# Refining an antibody Fv against a bacterial acyl-CoA thioester hydrolase

The starting design was an antibody Fv modelled against a bacterial acyl-CoA thioester hydrolase of the YbgC/YbaW family.

Target sequence: MLEMQIQPRFQETDALGHINNTVPAVWFESARDPLFRIFSPDLDVHNWHLIIAGYTVQFKRELFYGQSVTIKTGVRRIGSSSFTIWQEAWQQGELAVTGETTLIHFDYRARQSIPLSETHREGLRAWLIES

Starting design: VH: EVQLVESGGGLIQPGGSLRLSCAASGLTISSYMMSWVRQAPGKGLEWVSVILQNGRTFYADSVKGRFTISRDNSKNTLYLQMNSLRAEDTAVYYCARMLKRLDSWGQGTLVTVSS VL: DIQMTQSPSSLSASVGDRVTITCQASQDILDDLNWYQQKPGKAPKLLIYDATSLQTGVPSRFSGSGSGTDFTFTISSLQPEDIATYYCQQDSYLPLTFGQGTRLEIK

Folding the sequences together gives this model.
């Protein structure tokens, strides 16, 4: 899986003394960029062919300021025109948050899904998580 | 109306100890992050310490190991225990509420450390 | 630690003038930058939070702009009651750190 180290910002701490529960979704979004570069190497919005169909976030443990968080990102599933990204946030060796995001390869002009190319599949397969 | 009133400042010799108090009204101290910020005479602002709602505490390196932030929720009062005081600790000490930012401040209490 | 550098350290201007103060962070702090006003013998007062947002009850002549490392505080039309020292402060990471202050005087 891809790994990204995050230092939580103090500003991300809520009034209860934990990292706000909306923050991990933002970290997950940033951590997807290496997979998105398979489709758009420069992340060019004028040549963008991906749309998010949906995502879920599950909270297992609280996250705290002052300790690094490891974001792990992988591909869970590769479909005909879609793929699923699986993500985990770890702190102090404990799994705290999981996320799953479904992406569709999409033609914005035609407003329809388009098949993943073999180049796309090969790029995604490099990060495929073994079950 | 939110009010924060510091007390306990005064003149103390180097190596001495003081406890500052910050009495709150118009807010429940345990519902917010609370900070101490100090200002040496004629100088700028320096953050000293914060206590979070869950009781976690953090300190500036210059005071770590010598100062302890705490609160008594039944008295709605924030404290700063200052030990092993040094001349460079001479300052006006403010308590402040953090509703994300330092948005409510007390009037300050002067601590002078000199022989 | 994140160093905050204000410029200028002092400033004189006339009533009605546009006043600009800059603040530079030693590293990227996104928009986690606040501005305070401190009048002589008084506690600081929060004016601007998150770089651009005006605190409740603060006159609209005060504004903030910038992101990342470079920030600007502006008084669009200086008033006599604006005599104070102004501080920027970051809250991205502990320790919370302030600029050295800018003392503003009226000519």
């Amino acid at each position: 899986m891809l790994e990204m180290q995050i230092q939580p910002r103090f500003q991300e701490t809520d009034a209860l003394g934990h990292i706000n529960n909306t923050v991990p979704a933002v970290w997950f979004e940033s951590a997807r960029d290496p997979l998105f570069r398979i489709f758009s190497p420069d992340l060019d919005v004028h040549n963008w062919h991906l749309i998010i169909a949906g995502y879920t976030v599950q909270f297992k443990r609280e996250l705290f300021y002052g300790q690094s968080v490891t974001i792990k990102t992988g591909v869970r599933r590769i479909g005909s025109s879609s793929f699923t990204i699986w993500q985990e946030a770890w702190q102090q060796g404990e799994l705290a948050v999981t996320g799953e995001t479904t992406l569709i390869h999409f033609d914005y002009r035609a407003r329809q899904s388009i098949p993943l190319s073999e180049t796309h599949r090969e790029g995604l397969r490099a990060w495929l998580i073994e079950s | 109306e939110v009010q924060l009133v510091e007390s306990g400042g005064g003149l103390i010799q180097p190596g001495g100890s003081l406890r500052l108090s910050c009495a709150a009204s118009g807010l429940t101290i345990s519902s917010y992050m609370m900070s101490w910020v100090r200002q040496a005479p004629g100088k700028g602002l320096e953050w000293v310490s914060v206590i979070l709602q869950n009781g976690r505490t953090f300190y500036a390196d210059s005071v770590k190991g010598r100062f302890t932030i705490s609160r008594d929720n039944s008295k709605n009062t924030l404290y700063l225990q200052m030990n092993s005081l040094r001349a460079e600790d001479t300052a006006v000490y403010y308590c402040a509420r953090m509703l994300k930012r330092l948005d409510s401040w007390g009037q300050g209490t002067l601590v002078t450390v000199s022989s | 630690d994140i160093q905050m550098t204000q410029s200028p350290s002092s400033l004189s201007a006339s009533v009605g003038d546009r006043v600009t103060i800059t603040c530079q962070a030693s590293q990227d702090i996104l928009d986690d930058l606040n501005w305070y006003q401190q009048k002589p013998g008084k506690a600081p007062k929060l004016l601007i939070y998150d770089a651009t947002s005006l605190q409740t009850g603060v006159p609209s002549r005060f504004s903030g702009s910038g992101s990342g490392t470079d920030f600007t505080f502006t008084i669009s039309s200086l008033q006599p009651e604006d005599i104070a020292t102004y501080y920027c402060q970051q809250d991205s990471y502990l320790p919370l750190t302030f600029g050295q202050g800018t003392r503003l005087e009226i000519k």

All structures, and all verdicts on whether a change helped, hurt or preserved binding, were computed rather than measured. H: and L: mark the binder's heavy and light chains, each numbered sequentially, and target residues carry no prefix.

The Fv sat around the helical residue F10, enclosing its ring with H:M33, H:L52, L:L94 and L:L96. CDR-H2 lay along the loop from A15 to G17 and reached F64 and Y65. In the light chain, L:D32 formed a salt bridge with R9, while the backbone of CDR-L3 hydrogen-bonded to F10, Q11 and Y65. This design served as the first lead.

## Variant 1

Together, H:S31→R in CDR-H1 and L:Y93→D in CDR-L3 underperformed the starting design in silico and were dropped. Arginine, like serine, only grazed A15. L:Y93 had rested against R9 and Y65 and hydrogen-bonded to the Q7 backbone, whereas aspartate engaged only Y65. CDR-H2 also lost contacts, including the bond from H:N54 to G17, so the cost may have extended beyond the missing aromatic ring.

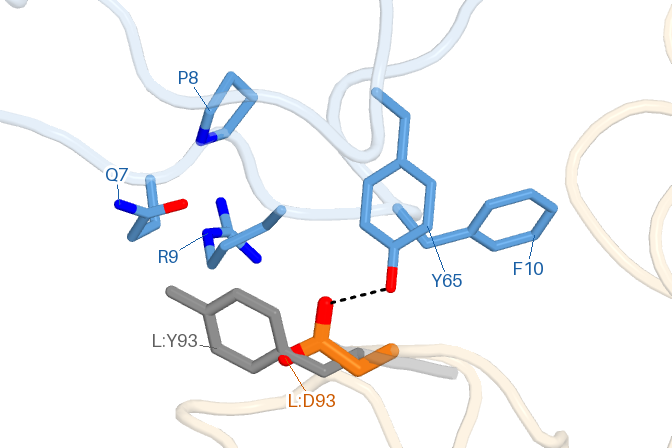
L:Y93→D is shown near Q7, R9 and Y65, with the old side chain gray, the new one orange and target residues blue. Throughout, dashed lines are the polar contacts of just the one model drawn; only those that persist from model to model count as bonds in the text.

## Variant 2

Pairing L:D32→Q in CDR-L1 with L:S92→M in CDR-L3 gave a variant that underperformed in silico, leaving the lead unchanged. The original residues had supplied the R9 salt bridge and a backbone bond to F10. Neutral glutamine cannot offset an arginine's charge, which may have mattered, but the variant could not be placed reliably enough to tell.

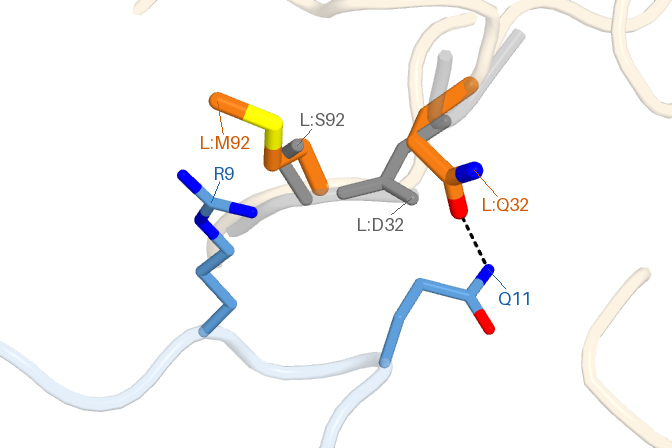
L:S92→M and L:D32→Q are shown with R9 and Q11.

## Variant 3

The single substitution H:L52→I in CDR-H2 underperformed the current lead in silico and was not kept. Leucine had lain against F10 and G17. Isoleucine is equally large but branches closer to the backbone, and perhaps fitted that space less well. No dependable model of the complex emerged to test this idea.

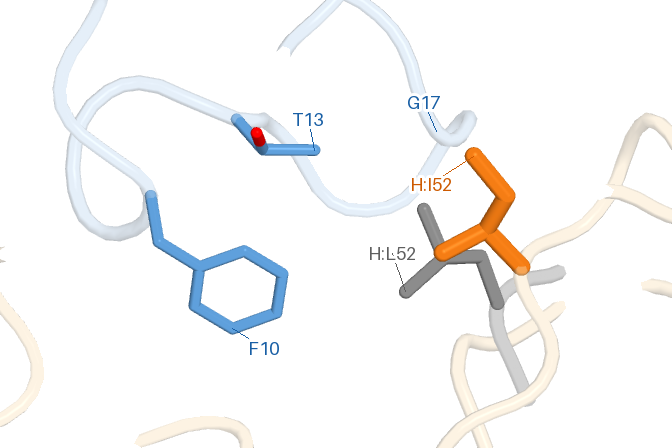
H:L52→I is shown beside F10, T13 and G17.

## Variant 4

With H:M33→K in CDR-H1 and H:R56→W in CDR-H2, the design underperformed in silico and was set aside. Lysine preserved the F10 contact and added hydrogen bonds to T13 and the D14 backbone. Tryptophan still met F64 but lacked arginine's bond to the Y65 backbone, and bonds to G17 and Q7 disappeared elsewhere. Those losses, or the cost of partly burying a charge, may have outweighed the gains.

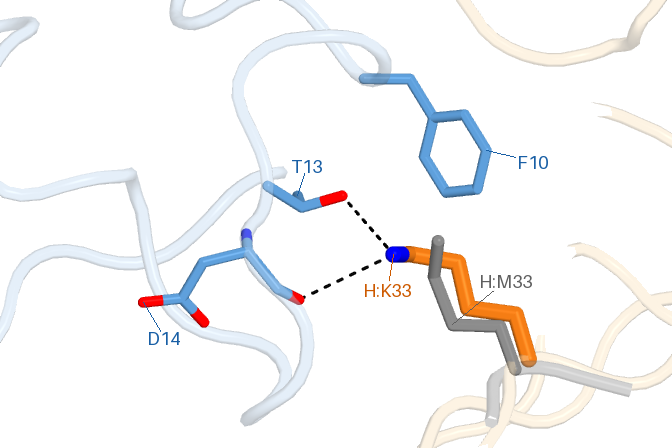
H:M33→K is shown with F10, T13 and D14.

## Variant 5

On its own, H:M33→F outperformed the starting design in silico and became the current lead. Methionine had touched only F10, while phenylalanine also reached T13, A15 and G17. A broad, rigid ring probably filled the space between helix and loop more completely. The gain came even though H:Q53 left A15, L:L96 left F10 and L:Y93 lost its bond to Q7.

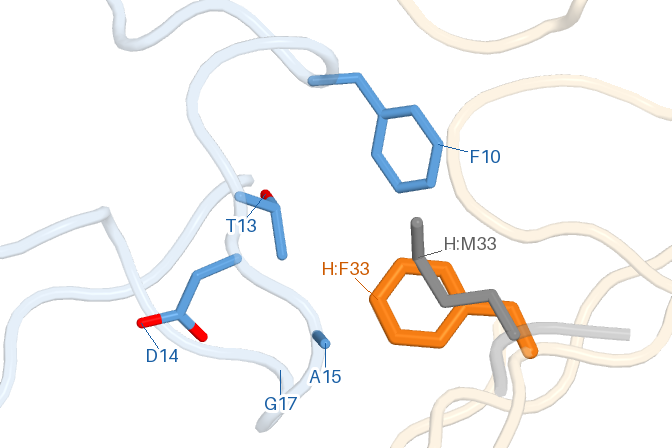
H:M33→F is shown among F10, T13, A15 and G17.

## Variant 6

In CDR-H3, H:R101→H roughly matched the current lead in silico and was not adopted. Arginine had made no lasting contact, and histidine merely brushed Q11, as might be expected of a tolerant position at the rim.

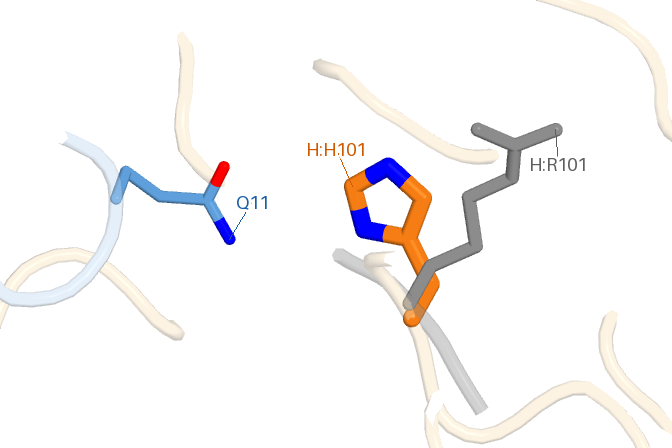
H:R101→H is shown near Q11.

## Variant 7

The combination of H:F58→L in CDR-H2 with L:S92→R and L:L94→M in CDR-L3 underperformed in silico and was discarded. The old residues had held F10 and Y65. In the new model the Fv sat differently: H:L58 met E122, and the altered CDR-L3 ran along P115 to T119. These contacts appeared to be a poor exchange for the original ones, although no single substitution could be blamed.

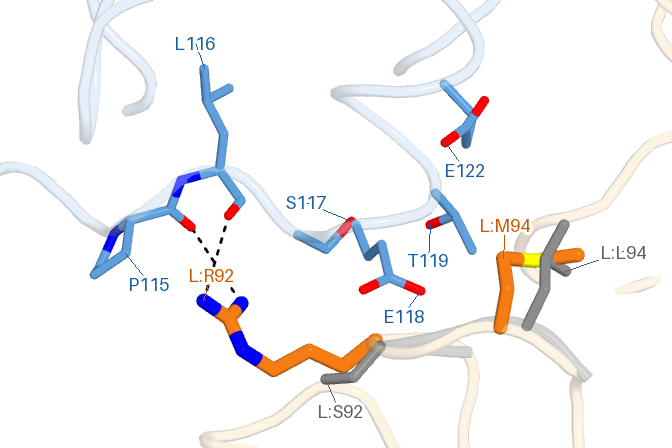
L:S92→R and L:L94→M are shown with P115 to T119 and E122, the old binder overlaid on the new pose.

## Variant 8

Introducing H:Q53→S in CDR-H2 and L:L30→I in CDR-L1 produced a design that outperformed the current lead in silico and replaced it. Glutamine had leaned on L16, whereas serine hydrogen-bonded to the A15 backbone. Isoleucine maintained leucine's contact with R9. A short hydroxyl side chain plausibly suited the exposed loop backbone, but neither substitution was tested alone.

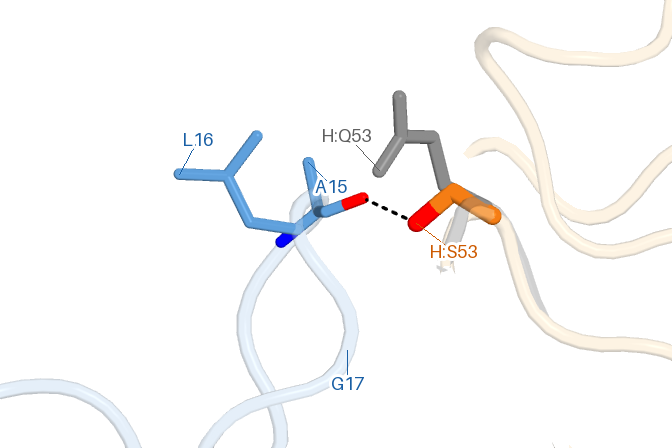
H:Q53→S is shown beside A15, L16 and G17.

## Variant 9

The set H:F33→S, H:S53→D and H:N54→S underperformed by a wide margin in silico, so the current lead stood. H:S33 made none of the ring's steady contacts with F10, T13 and G17, and H:S54 lacked asparagine's bond to G17. H:D53 bonded to the backbone of L16 and G17, and H:L52 and L:L96 gained some packing, but this apparently could not compensate for shrinking two interface side chains.

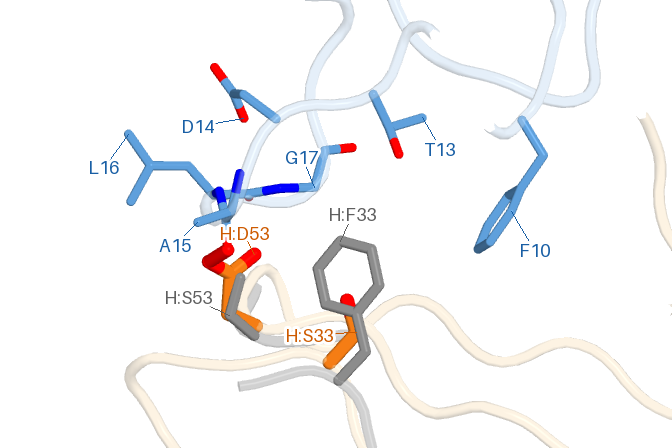
H:S53→D and H:F33→S are shown with F10 and T13 to G17.

## Variant 10

A variant carrying L:D31→N in CDR-L1 and L:L94→V performed about level with the current lead in silico and was not retained. Neither residue at L:31 engaged the target consistently. Valine preserved leucine's packing against F10 and Y65 and its backbone bond to Y65, while L:L96 returned to F10. A slightly smaller aliphatic side chain therefore seemed sufficient.

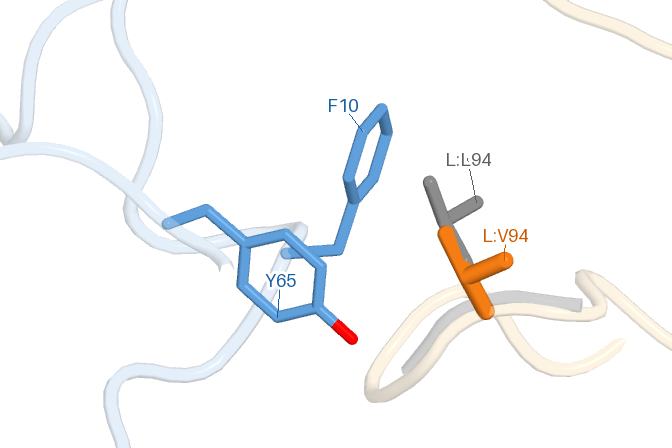
L:L94→V is shown with F10 and Y65.

## Variant 11

When H:N54→G was combined with L:S92→N, the design underperformed in silico and was dropped. L:N92 kept the backbone bond to F10. Glycine, however, gave up asparagine's packing and hydrogen bond at G17 and only skimmed L16. This was the likelier cause, despite added bonds from H:S53 to G17 and from L:Y93 to Q7.

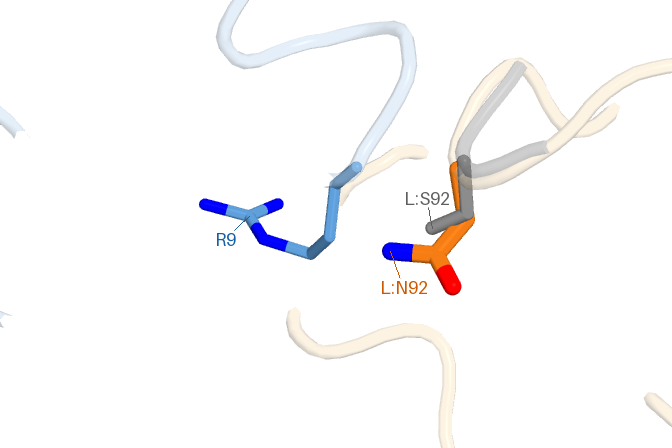
L:S92→N is shown near R9.

## Variant 12

H:G55→D in CDR-H2, together with H:L99→N and H:R101→H in CDR-H3, outperformed the current lead in silico, and all three were carried forward. Positions H:55 and H:99 had no stable target contact before or after, and H:101 remained at the fringe of Q11. The new contacts lay elsewhere, as the H:K100 backbone and L:D91 gained hydrogen bonds to Q11. An indirect adjustment of the loops was possible, but the substituted residues' own contacts did not explain the result, and H:R101→H alone had been neutral.

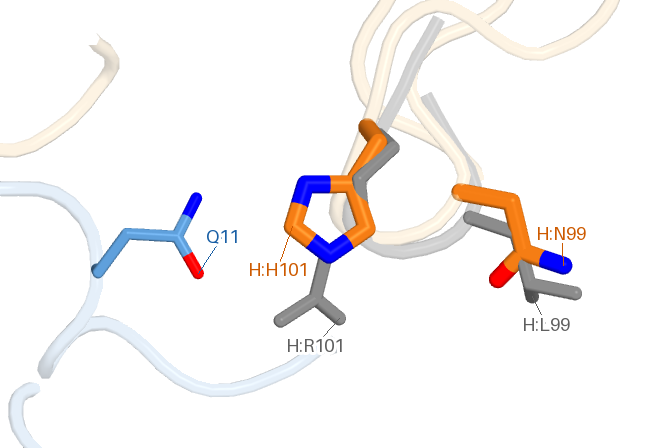
H:R101→H and H:L99→N are shown with Q11.

## Variant 13

Tested alone, H:N54→F underperformed the current lead in silico and was rejected. Asparagine had nestled against G17 and bonded to its backbone. Phenylalanine, with no polar group to offer, made only glancing contact with L16. Since glycine and serine had lost the same bond, the amide's reach and polarity probably both mattered.

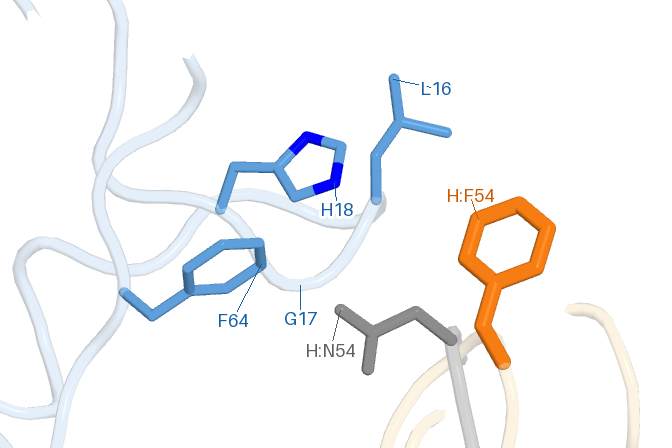
H:N54→F is shown among L16, G17, H18 and F64.

## Variant 14

The pair H:F33→L and L:L94→W underperformed severely in silico and was not kept. Both original residues had flanked F10, and no trustworthy placement was found for the variant. Leucine may have underfilled one side of the ring while tryptophan crowded the other, though this remained conjecture.

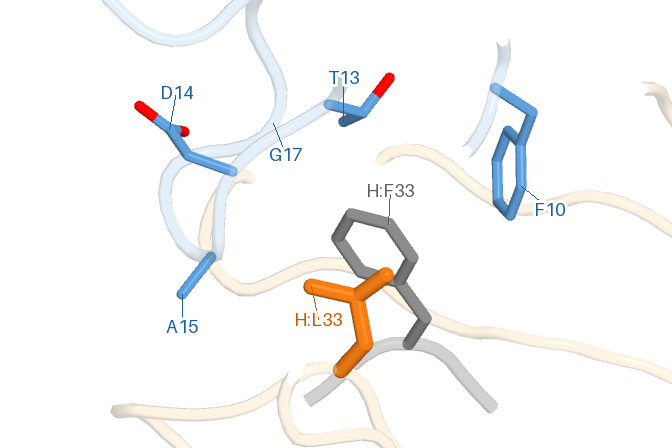
H:F33→L is shown with F10, T13, A15 and G17.

## Variant 15

Making L:S92→R and L:L94→Q together caused the design to underperform greatly in silico, and the current lead stayed. The old residues had tied CDR-L3 to F10 and Y65, but the new complex was too uncertain to assign contacts. A bulky cation near R9 and a polar amide beside two aromatic rings were both plausible liabilities.

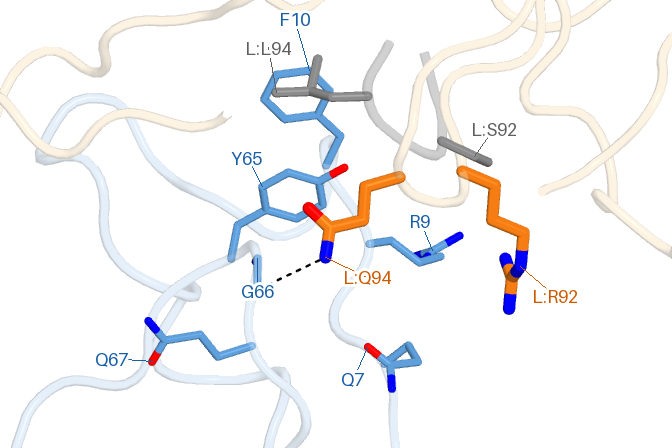
L:L94→Q and L:S92→R are shown near Q7, R9, F10 and Y65.

## Variant 16

With H:F58→Y, L:D32→E and L:D91→N, performance in silico was essentially unchanged, and the current lead was retained. Tyrosine stayed against Y65 and bonded to its backbone, while H:R56 lost its own bond there. Glutamate preserved the R9 salt bridge, and L:N91 touched Q11 without aspartate's hydrogen bond. Gains and losses seemed to cancel.

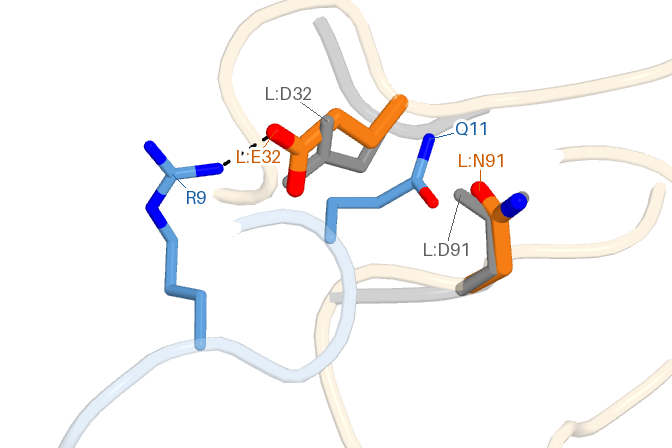
L:D32→E and L:D91→N are shown with R9 and Q11.

## The final design

The best design overall was variant 12, carrying H:M33→F, H:Q53→S, H:G55→D, H:L99→N, H:R101→H and L:L30→I. It far outperformed the starting design in silico, and its interface was predicted with moderate confidence.

Final design: VH: EVQLVESGGGLIQPGGSLRLSCAASGLTISSYFMSWVRQAPGKGLEWVSVILSNDRTFYADSVKGRFTISRDNSKNTLYLQMNSLRAEDTAVYYCARMNKHLDSWGQGTLVTVSS VL: DIQMTQSPSSLSASVGDRVTITCQASQDIIDDLNWYQQKPGKAPKLLIYDATSLQTGVPSRFSGSGSGTDFTFTISSLQPEDIATYYCQQDSYLPLTFGQGTRLEIK

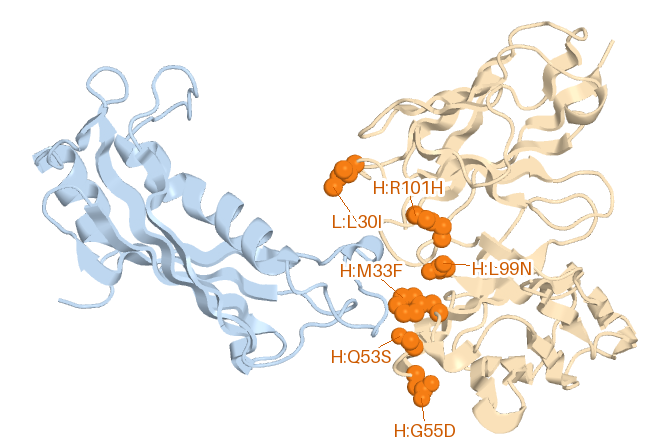
The final complex is shown with the target pale blue, the binder pale orange and side chains that differ from the start as orange spheres.

## What this target wants from a binder

The predictions favored a hydrophobic enclosure for F10, built from H:F33, H:L52, H:M98 and L:L94. Phenylalanine at H:33 was the only improvement traced to a single substitution. Leucine was preferred to isoleucine at H:52, and L:94 appeared to suit a modest aliphatic residue such as leucine or valine.

Around this core, the models favored short polar side chains facing the backbone of A15 to G17, most clearly asparagine at H:54 and possibly serine at H:53. The better designs also kept an acid at L:32 for R9, hydrogen-bond partners for Q11, arginine at H:56, aromatic rings at H:58 and L:93, and serine at L:92, although this evidence came from combined substitutions.

The predictions argued against replacing H:N54, putting small or polar side chains in the F10 enclosure, or adding bulk at L:92 and L:94. New hydrogen bonds did not rescue variants that had lost the central contacts with F10 and G17.